Target, a DUF4326 domain-containing protein: MTRLATRVVHCKRERSDVYIGRPSRWGNPFSHLFGTRAQYRVASRKEAIVRYEEWLATQPELMAALPELRGKILGCWCAPQPCHGDVLARLADAAGTA

Starting nanobody, numbered sequentially along the chain: QVQLQESGGGLVQAGGSLRLSCAASGSISSGDILGWYRQAPGKQRELVAAIFDHGNRNYANSVKGRFTISRDNAANTVYLQMNSLKPEDTAVYYCNVVKELYYDDLDEYWGQGTQVTVSS

Modelled complex:
């Protein structure tokens, strides 16, 4: 039995169903990069991802919308490097097992 | 730098159509993401449609099958064809360009918005 996994791709390298970068609702407001327009500055990419997951949990409208992402191809700018898209994909896939 | 000017908004009856245009001053490159966002009173701004350099298009679920984004690179213009309009499509519509900077950084440019009002 095969379920459809939510995928994260680079939006310039592959077709995607849902753009998840800024300024979309799914965009990560945390950035480790100097000079970005992200709302919050953090020390590293790992911290940006950790902070994203914590922040997302406080966003009831986004949490309720996670099932819309399940099985979709999510387009971001940083894949295949780790990014907030990995959080979204994991949570979207998990939403179908509860 | 890019400056964006939207046009084509207005009042339309439910079931009707409108075509929004966004003229850009300055360079829009093939690598830019072009999009339309909208904001209804009391709500957060939401992505309506985006078009990528390889021709892929993304749409909000609420507009799929009714709205079409397109671009005319020679005219430096992006369009949103809105068909089968509903009162819930009432919002200010904003044109947006996302430019990739080095090291995964992004720059965002926004128009001033054009009002779309759909009466029942």
């Amino acid at each position: 039995m095969t379920r459809l996994a939510t995928r994260v791709v680079h939006c310039k390298r592959e077709r995607s169903d849902v753009y998840i970068g800024r300024p979309s609702r799914w965009g990560n407001p945390f950035s480790h990069l100097f000079g970005t327009r992200a709302q919050y500055r953090v020390a590293s990419r790992k911290e940006a991802i950790v902070r994203y997951e914590e922040w997302l949990a406080t966003q009831p409208e986004l949490m309720a919308a996670l099932p819309e992402l399940r099985g979709k191809i999510l387009g971001c700018w940083c894949a295949p490097q780790p990014c907030h898209g990995d959080v979204l994909a994991r949570l979207a896939d998990a939403a179908g097992t509860a | 730098q890019v400056q964006l000017q939207e046009s084509g908004g207005g009042l339309v009856q439910a079931g009707g159509s409108l075509r929004l245009s966004c003229a850009a001053s300055g360079s829009i490159s093939s690598g830019d993401i072009l999009g339309w966002y909208r904001q209804a009173p009391g709500k957060q701004r939401e992505l309506v449609a985006a078009i990528f350099d390889h021709g892929n298009r993304n749409y909000a679920n609420s507009v799929k099958g009714r709205f079409t984004i397109s671009r005319d690179n020679a005219a430096n213009t992006v369009y949103l064809q809105m068909n089968s309009l509903k009162p819930e499509d009432t919002a200010v519509y904003y044109c947006n360009v996302v430019k990739e900077l080095y090291y995964d950084d992004l720059d965002e440019y926004w128009g001033q918005g054009t009002q779309v009002t759909v009466s029942s």

All structures and binding outcomes here are computed predictions, not measurements.

## Variant 1: position 104

Changing the binder's aspartate 104 to valine appears to impair predicted binding. Asp104, in CDR3, forms a salt bridge with target Arg45 and rests against target Cys78. With valine, the binder cannot be placed with confidence, which suggests that this spot prefers a charged side chain to a hydrophobic one. The starting design remains the current lead.

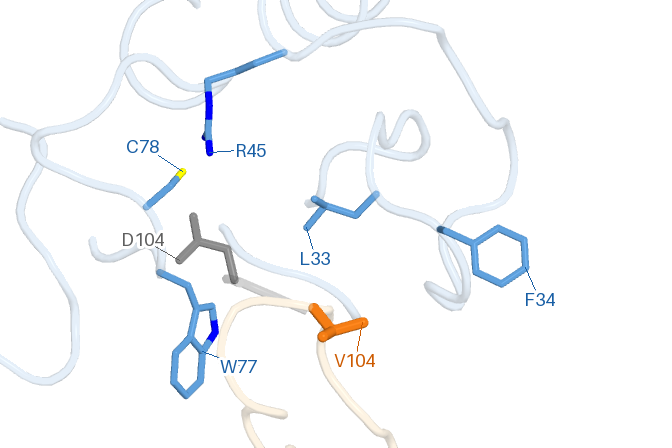
Aspartate 104 to valine, overlaid on the earlier pose near target Arg45 and Cys78, with the old side chain gray, the new one orange and target residues blue. These views use one predicted model apiece and draw its polar contacts as dashes; the text follows the consensus of the predictions, so the two can differ.

## Variant 2: positions 31 and 56

Think of glycine 31 to lysine, together with asparagine 56 to phenylalanine, as a predicted downgrade. Gly31 in CDR1 only grazes target Lys12 and Trp77, while Asn56 in CDR2 lies against target Arg15 and hydrogen-bonds to the Ser16 backbone. No reliable pose emerges. Phenylalanine cannot make that bond, but either edit could be responsible, and neither is kept.

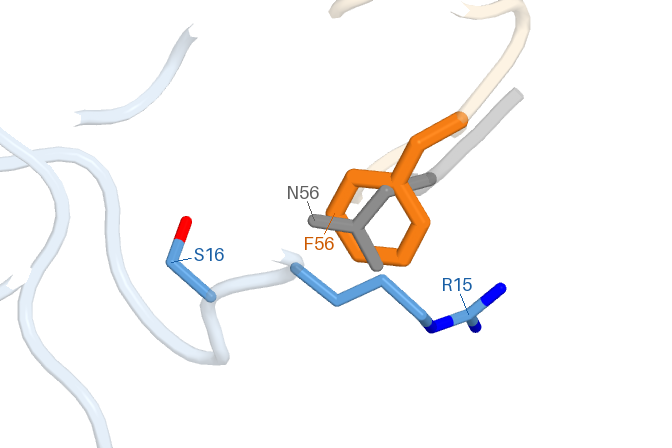
Asparagine 56 to phenylalanine, beside target Arg15 and Ser16.

## Variant 3: positions 31 and 103

Let's talk about glycine 31 to threonine with tyrosine 103 to tryptophan. The pair leaves predicted binding about the same. Thr31 has no lasting contact, but Trp103 in CDR3 reaches target Leu33, Arg45 and Gln81, where the tyrosine had no steady partner. Binder Asp32 gains a salt bridge to target Lys12 and contact with Trp77, while binder Val98 loses Trp77. The new contacts bring no net benefit, and the current lead stands.

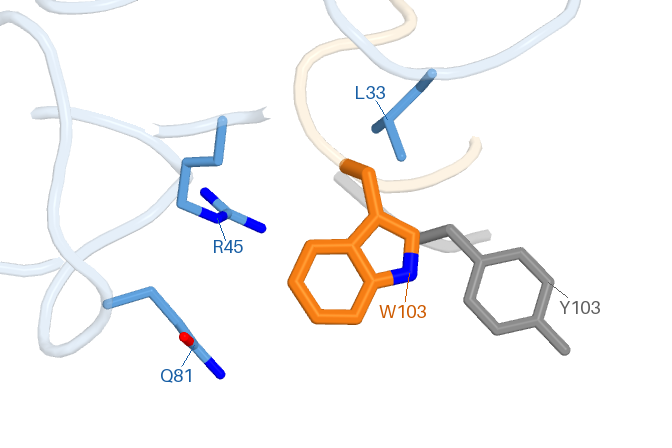
Tyrosine 103 to tryptophan, with target Leu33, Arg45 and Gln81.

## Variant 4: position 108

If we change glutamate 108 to tyrosine, we see tighter predicted binding. This CDR3 residue gives up its salt bridge to target Arg22, but now packs against Arg22 and Arg37 as well as Pro23, and keeps its backbone hydrogen bond to Arg37. Binder Leu47 also meets target Tyr19. Proline and arginine both offer good surfaces for an aromatic ring, which probably outweighs the lost charge pair. This becomes the current lead.

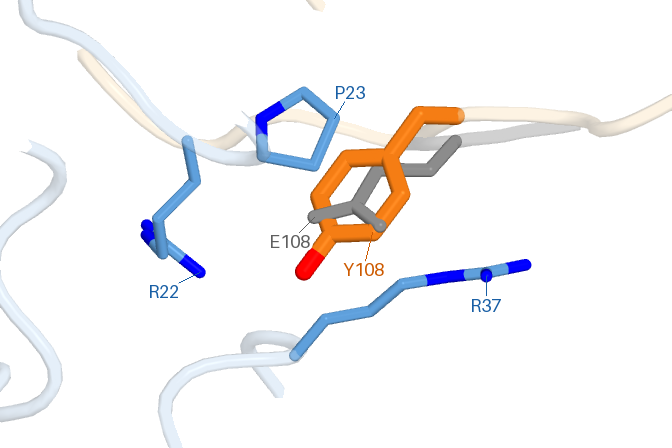
Glutamate 108 to tyrosine, among target Arg22, Pro23 and Arg37.

## Variant 5: position 58

The binder with asparagine 58 changed to arginine is predicted to fall far short of the current lead. Asn58 in CDR2 hydrogen-bonds to the target backbone at Ser16 and Tyr19 and touches Asp17 and Val18. Arginine yields no trustworthy pose, likely because it is too long to reproduce those close bonds.

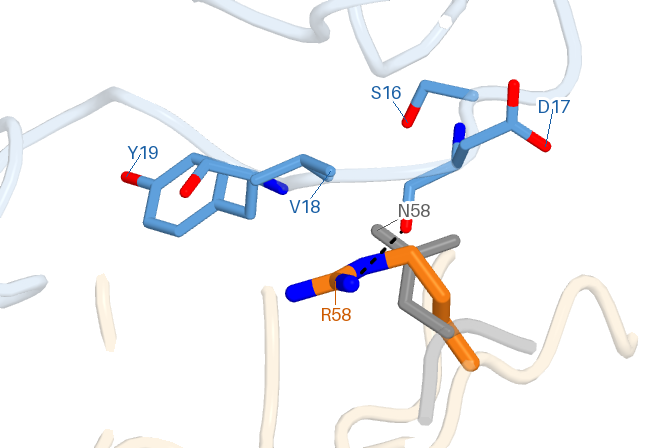
Asparagine 58 to arginine, along target Ser16 through Tyr19.

## Variant 6: positions 52 and 104

Phenylalanine 52 to valine, combined with aspartate 104 to isoleucine, appears to weaken modelled binding. In CDR2, Val52 keeps target Cys11 but loses Tyr19, and neighboring His54 lets go of target Cys11 and Lys12, although binder Val52 and Ser30 gain backbone hydrogen bonds to Lys12. Ile104 trades the salt bridge with target Arg45 for contact with target Leu33. The missing ring or the missing charge could explain the result, and both edits are dropped.

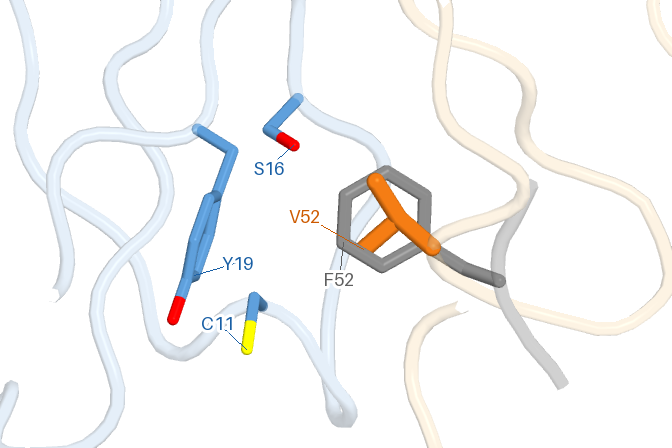
Phenylalanine 52 to valine, near target Cys11, Ser16 and Tyr19.

## Variant 7: position 56

Think of asparagine 56 to glutamate as a large downgrade in predicted binding. An acid might seem a natural partner for target Arg15, yet no convincing complex forms. Asparagine's amide can donate a hydrogen bond and a carboxylate cannot, so I suspect that the link to the target's Ser16 backbone matters more than charge.

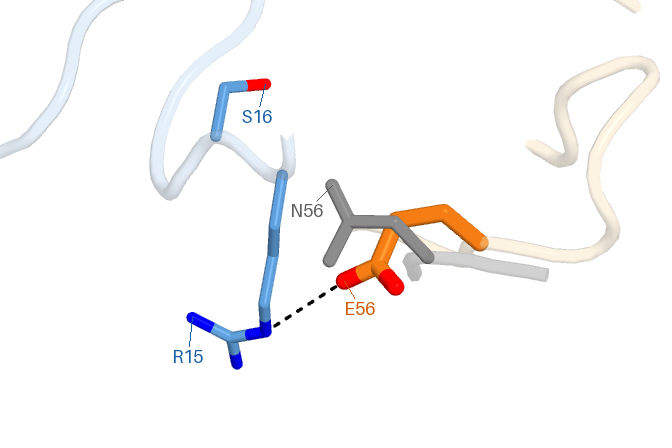
Asparagine 56 to glutamate, beside target Arg15 and Ser16.

## Variant 8: position 107

Consider aspartate 107 to glutamate. It makes essentially no difference to predicted binding. Asp107 in CDR3 forms a salt bridge with target Arg37, whereas the longer glutamate only brushes that residue. The bridge therefore seems to contribute little. The current lead keeps its aspartate.

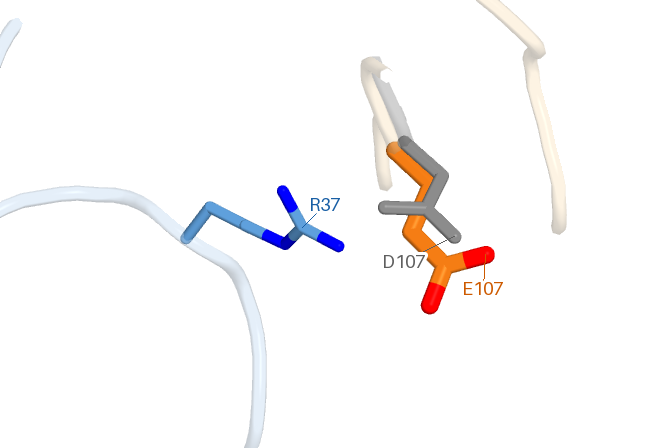
Aspartate 107 to glutamate, next to target Arg37.

## Variant 9: positions 56 and 107

If we introduce asparagine 56 to leucine along with aspartate 107 to glutamate, we see much looser predicted binding. The binder finds no dependable pose. Since Glu107 alone is neutral, Leu56 is the likely cause: it is close to asparagine in size, but its side chain cannot hydrogen-bond to target Ser16.

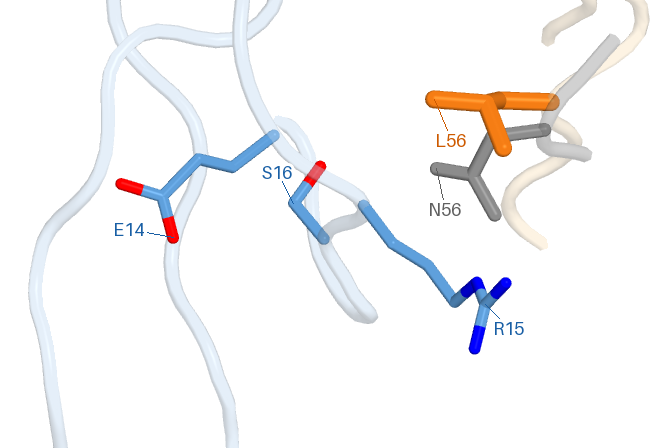
Asparagine 56 to leucine, with target Glu14, Arg15 and Ser16.

## Variant 10: position 96

The binder carrying asparagine 96 to leucine greatly underperforms the current lead in the prediction. Asn96, at the base of CDR3, only skims target Pro23, yet leucine leaves the whole pose uncertain. So slight a contact does not explain the loss; perhaps the asparagine helps shape the loop.

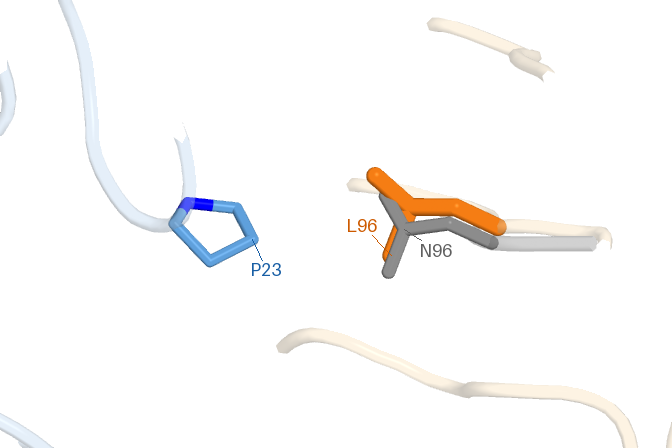
Asparagine 96 to leucine, near target Pro23.

## Variant 11: position 33

Changing the binder's isoleucine 33 to leucine appears to improve predicted binding. Both side chains sit against target Tyr19 and Trp77, and elsewhere binder Asp104 regains contact with target Cys78. The partners of this CDR1 residue are unchanged, so I infer that moving the branch one carbon outward gives a better fit against the two rings. The edit joins Tyr108 in the current lead.

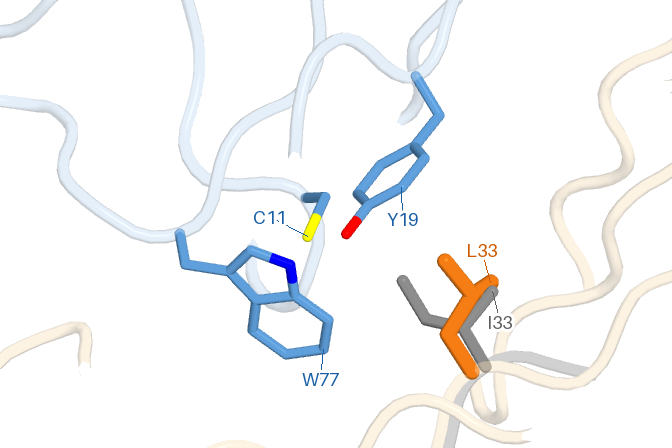
Isoleucine 33 to leucine, with target Cys11, Tyr19 and Trp77.

## Variant 12: position 100

Think of glutamate 100 to glycine as a severe predicted downgrade. Glu100 in CDR3 forms a salt bridge with target Lys12 and leans on Trp77, and without its side chain the binder has no well-defined placement. Removing those contacts with nothing to replace them is the probable cost, and glycine may also loosen the loop.

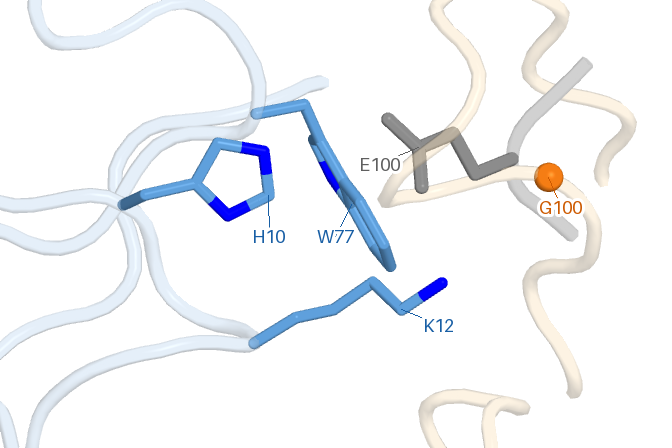
Glutamate 100 to glycine, overlaid on the earlier pose near target His10, Lys12 and Trp77.

## Variant 13: position 96

Let's turn to asparagine 96 to tryptophan. It hurts predicted binding badly. The indole reaches target Tyr19 and Pro23, and binder Gly31 and Leu47 pick up target Lys12 and Ser24, respectively. However, binder Asp104 loses target Cys78, Tyr108 stops packing against target Arg37, and Trp110 leaves target Pro23. The bulky ring seems to win its contacts by disturbing more useful ones.

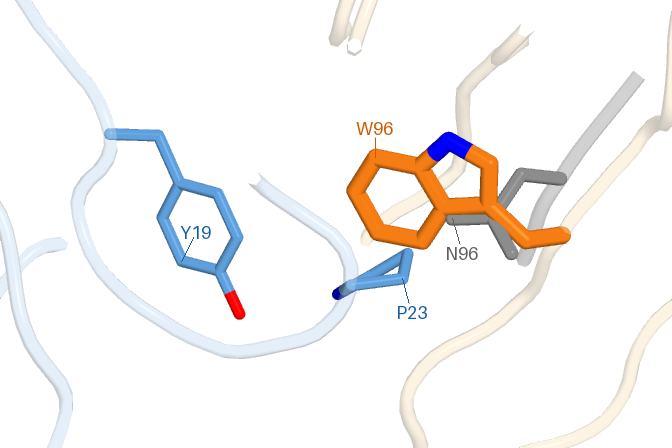
Asparagine 96 to tryptophan, with target Tyr19 and Pro23.

## Variant 14: position 108

If we change tyrosine 108 to proline, we see far weaker computed binding, with no credible pose. Proline removes the aromatic ring that covers target Arg22, Pro23 and Arg37. It also lacks an amide hydrogen and constrains the chain, which may break the backbone hydrogen bond to Arg37.

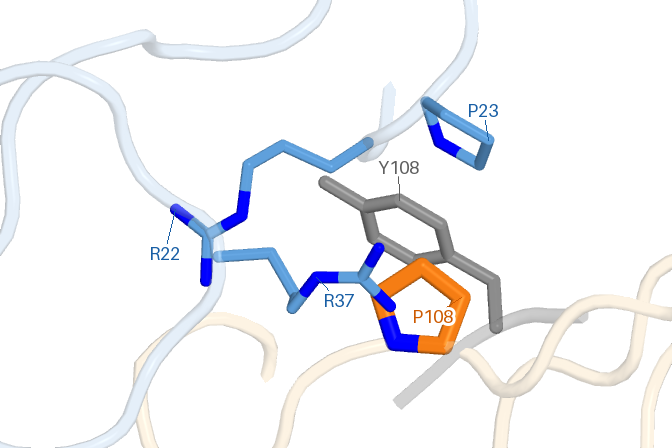
Tyrosine 108 to proline, among target Arg22, Pro23 and Arg37.

## Variant 15: positions 31 and 100

The binder bearing glycine 31 to tyrosine and glutamate 100 to glycine is predicted to outperform the current lead by a wide margin. Both edits are carried forward. Tyr31 has no stable target contact, and Gly100 only grazes target Trp77. Binder Asp32 now takes over Glu100's role, forming a salt bridge with target Lys12 and packing against Trp77. Meanwhile, binder Asp104 loses target Arg45 and Cys78, and Asp107 loses its bridge to target Arg37.

Gly100 alone fares very poorly in the same background, so Tyr31 makes the difference here, plausibly by repositioning Asp32. The same Asp32 contacts appear in variant 3, with Glu100 present and no benefit, so the two edits may depend on each other.

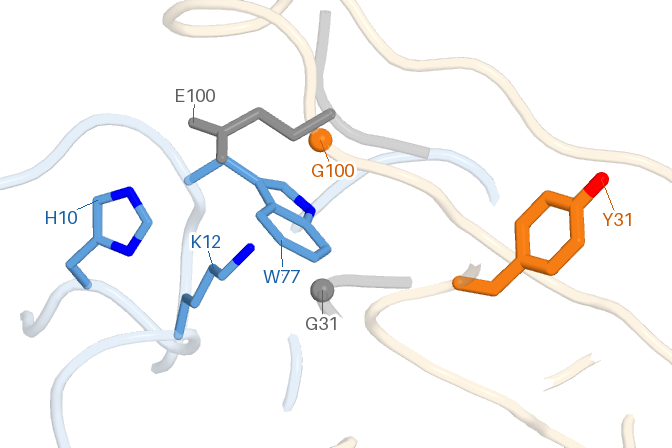
Glutamate 100 to glycine and glycine 31 to tyrosine, near target His10, Lys12 and Trp77.

## Variant 16: position 96

Asparagine 96 to tyrosine appears to impair predicted binding severely. In place of a light touch on target Pro23, we get a complex that cannot be modelled with confidence. Leucine, tryptophan and tyrosine all do poorly here, suggesting a need for something small and polar.

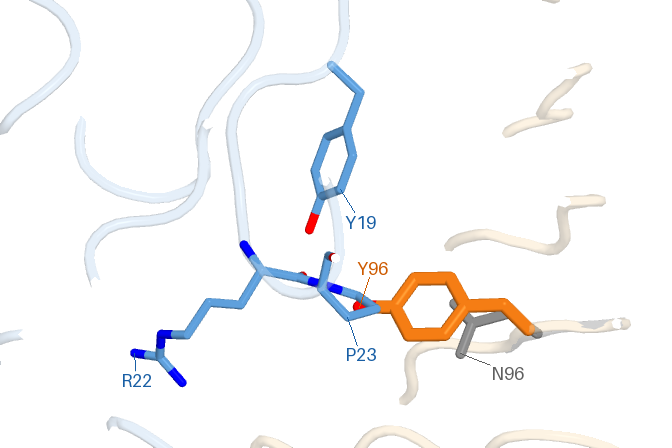
Asparagine 96 to tyrosine, overlaid on the earlier pose near target Tyr19, Arg22 and Pro23.

## Variant 17: position 32

Think of aspartate 32 to leucine as a major downgrade in expected binding. Leucine holds neither target Lys12 nor Trp77, and the binder shifts. Its Tyr37, Val98 and Tyr102 lose their packing against target Ser24, Trp77 and Leu33, respectively. This supports the idea that Asp32 is an anchor once Glu100 is gone.

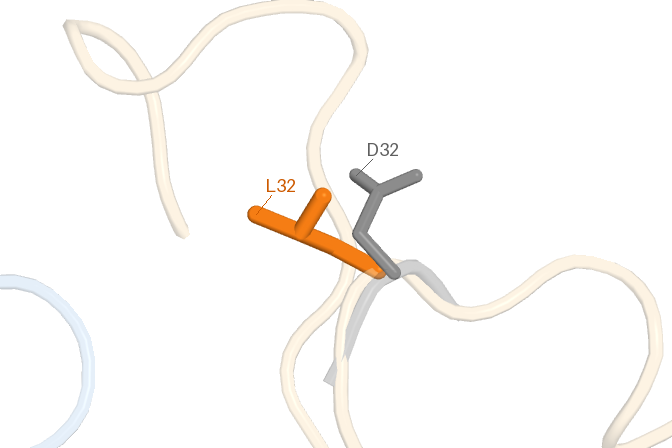
Aspartate 32 to leucine, with the old binder overlaid on the new pose and no target residue close enough to draw.

## Variant 18: position 33

Let's talk about the binder's leucine 33 to tryptophan. It sharply reduces predicted binding. Leucine fits against target Tyr19 and Trp77, whereas tryptophan gives no reliable pose, probably because the space beside those rings is too small for an indole.

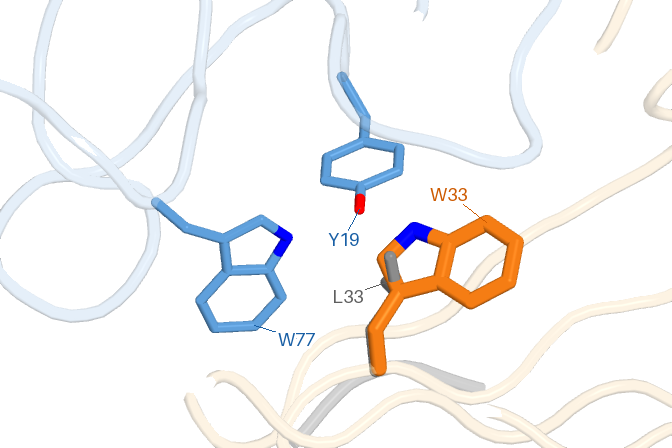
Leucine 33 to tryptophan, beside target Tyr19 and Trp77.

## Variant 19: position 33

If we change the binder's leucine 33 to phenylalanine, we see much looser predicted binding. The ring still meets target Tyr19 and Trp77, but the CDR3 contacts rearrange. Binder Asp104 recovers target Arg45 and Cys78, and Asp105 pairs with target Arg22, while Tyr102 loses target Leu33 and Tyr103 loses target His32 and Cys78. The extra bulk may unsettle packing that the new salt bridges cannot replace. Leucine stays.

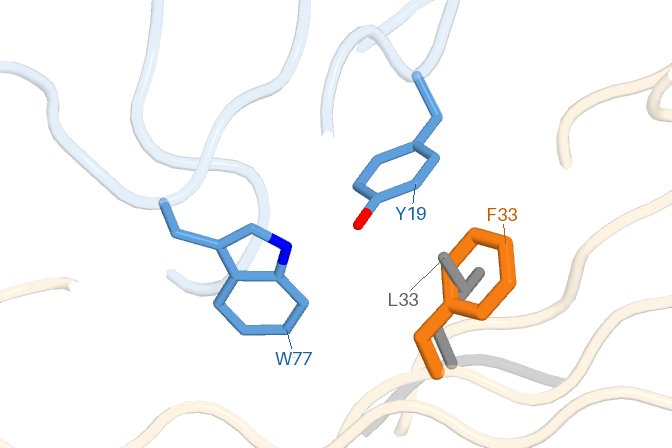
Leucine 33 to phenylalanine, beside target Tyr19 and Trp77.

## What this target wants

The best design is variant 15, which carries glycine 31 to tyrosine, isoleucine 33 to leucine, glutamate 100 to glycine and glutamate 108 to tyrosine. Its interface is confidently modelled, and its predicted binding is far better than the starting nanobody's.

Final sequence: QVQLQESGGGLVQAGGSLRLSCAASGSISSYDLLGWYRQAPGKQRELVAAIFDHGNRNYANSVKGRFTISRDNAANTVYLQMNSLKPEDTAVYYCNVVKGLYYDDLDYYWGQGTQVTVSS

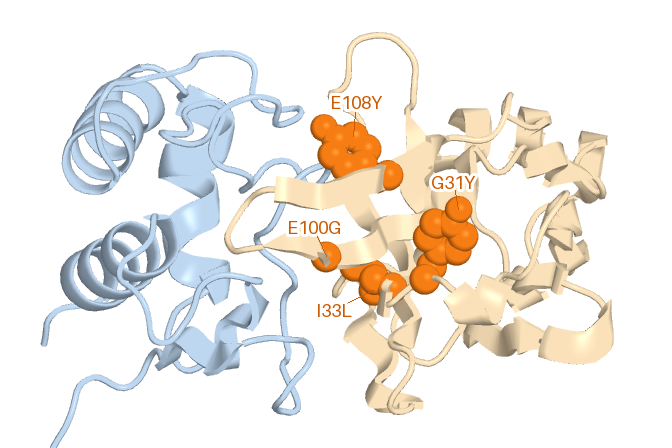
The final complex, with the target pale blue, the binder pale orange and side chains that differ from the start as orange spheres.

The predictions favor well-fitted packing: leucine at binder position 33 against target Tyr19 and Trp77, with binder Phe52 also on Tyr19, and tyrosine at 108 across target Arg22, Pro23 and Arg37. In the final model, binder Tyr37 and Trp110 also cover Pro23, while Tyr102 and Tyr103 meet target Leu33.

They also favor precise polar contacts. Asparagines at binder positions 56 and 58 bond to the target backbone around Ser16. Target Lys12 wants an acidic partner, best supplied here by Asp32 in the company of Tyr31 and Gly100. Aspartate is preferred at 104, where it ends up bonding to target Arg22 and Ser31, while the salt bridge from 107 looks dispensable.

The predictions argue against aromatic side chains at binder position 33, larger hydrophobic ones at 96, proline at 108, replacing either Asn56 or Asn58, and leaving target Lys12 without a nearby carboxylate.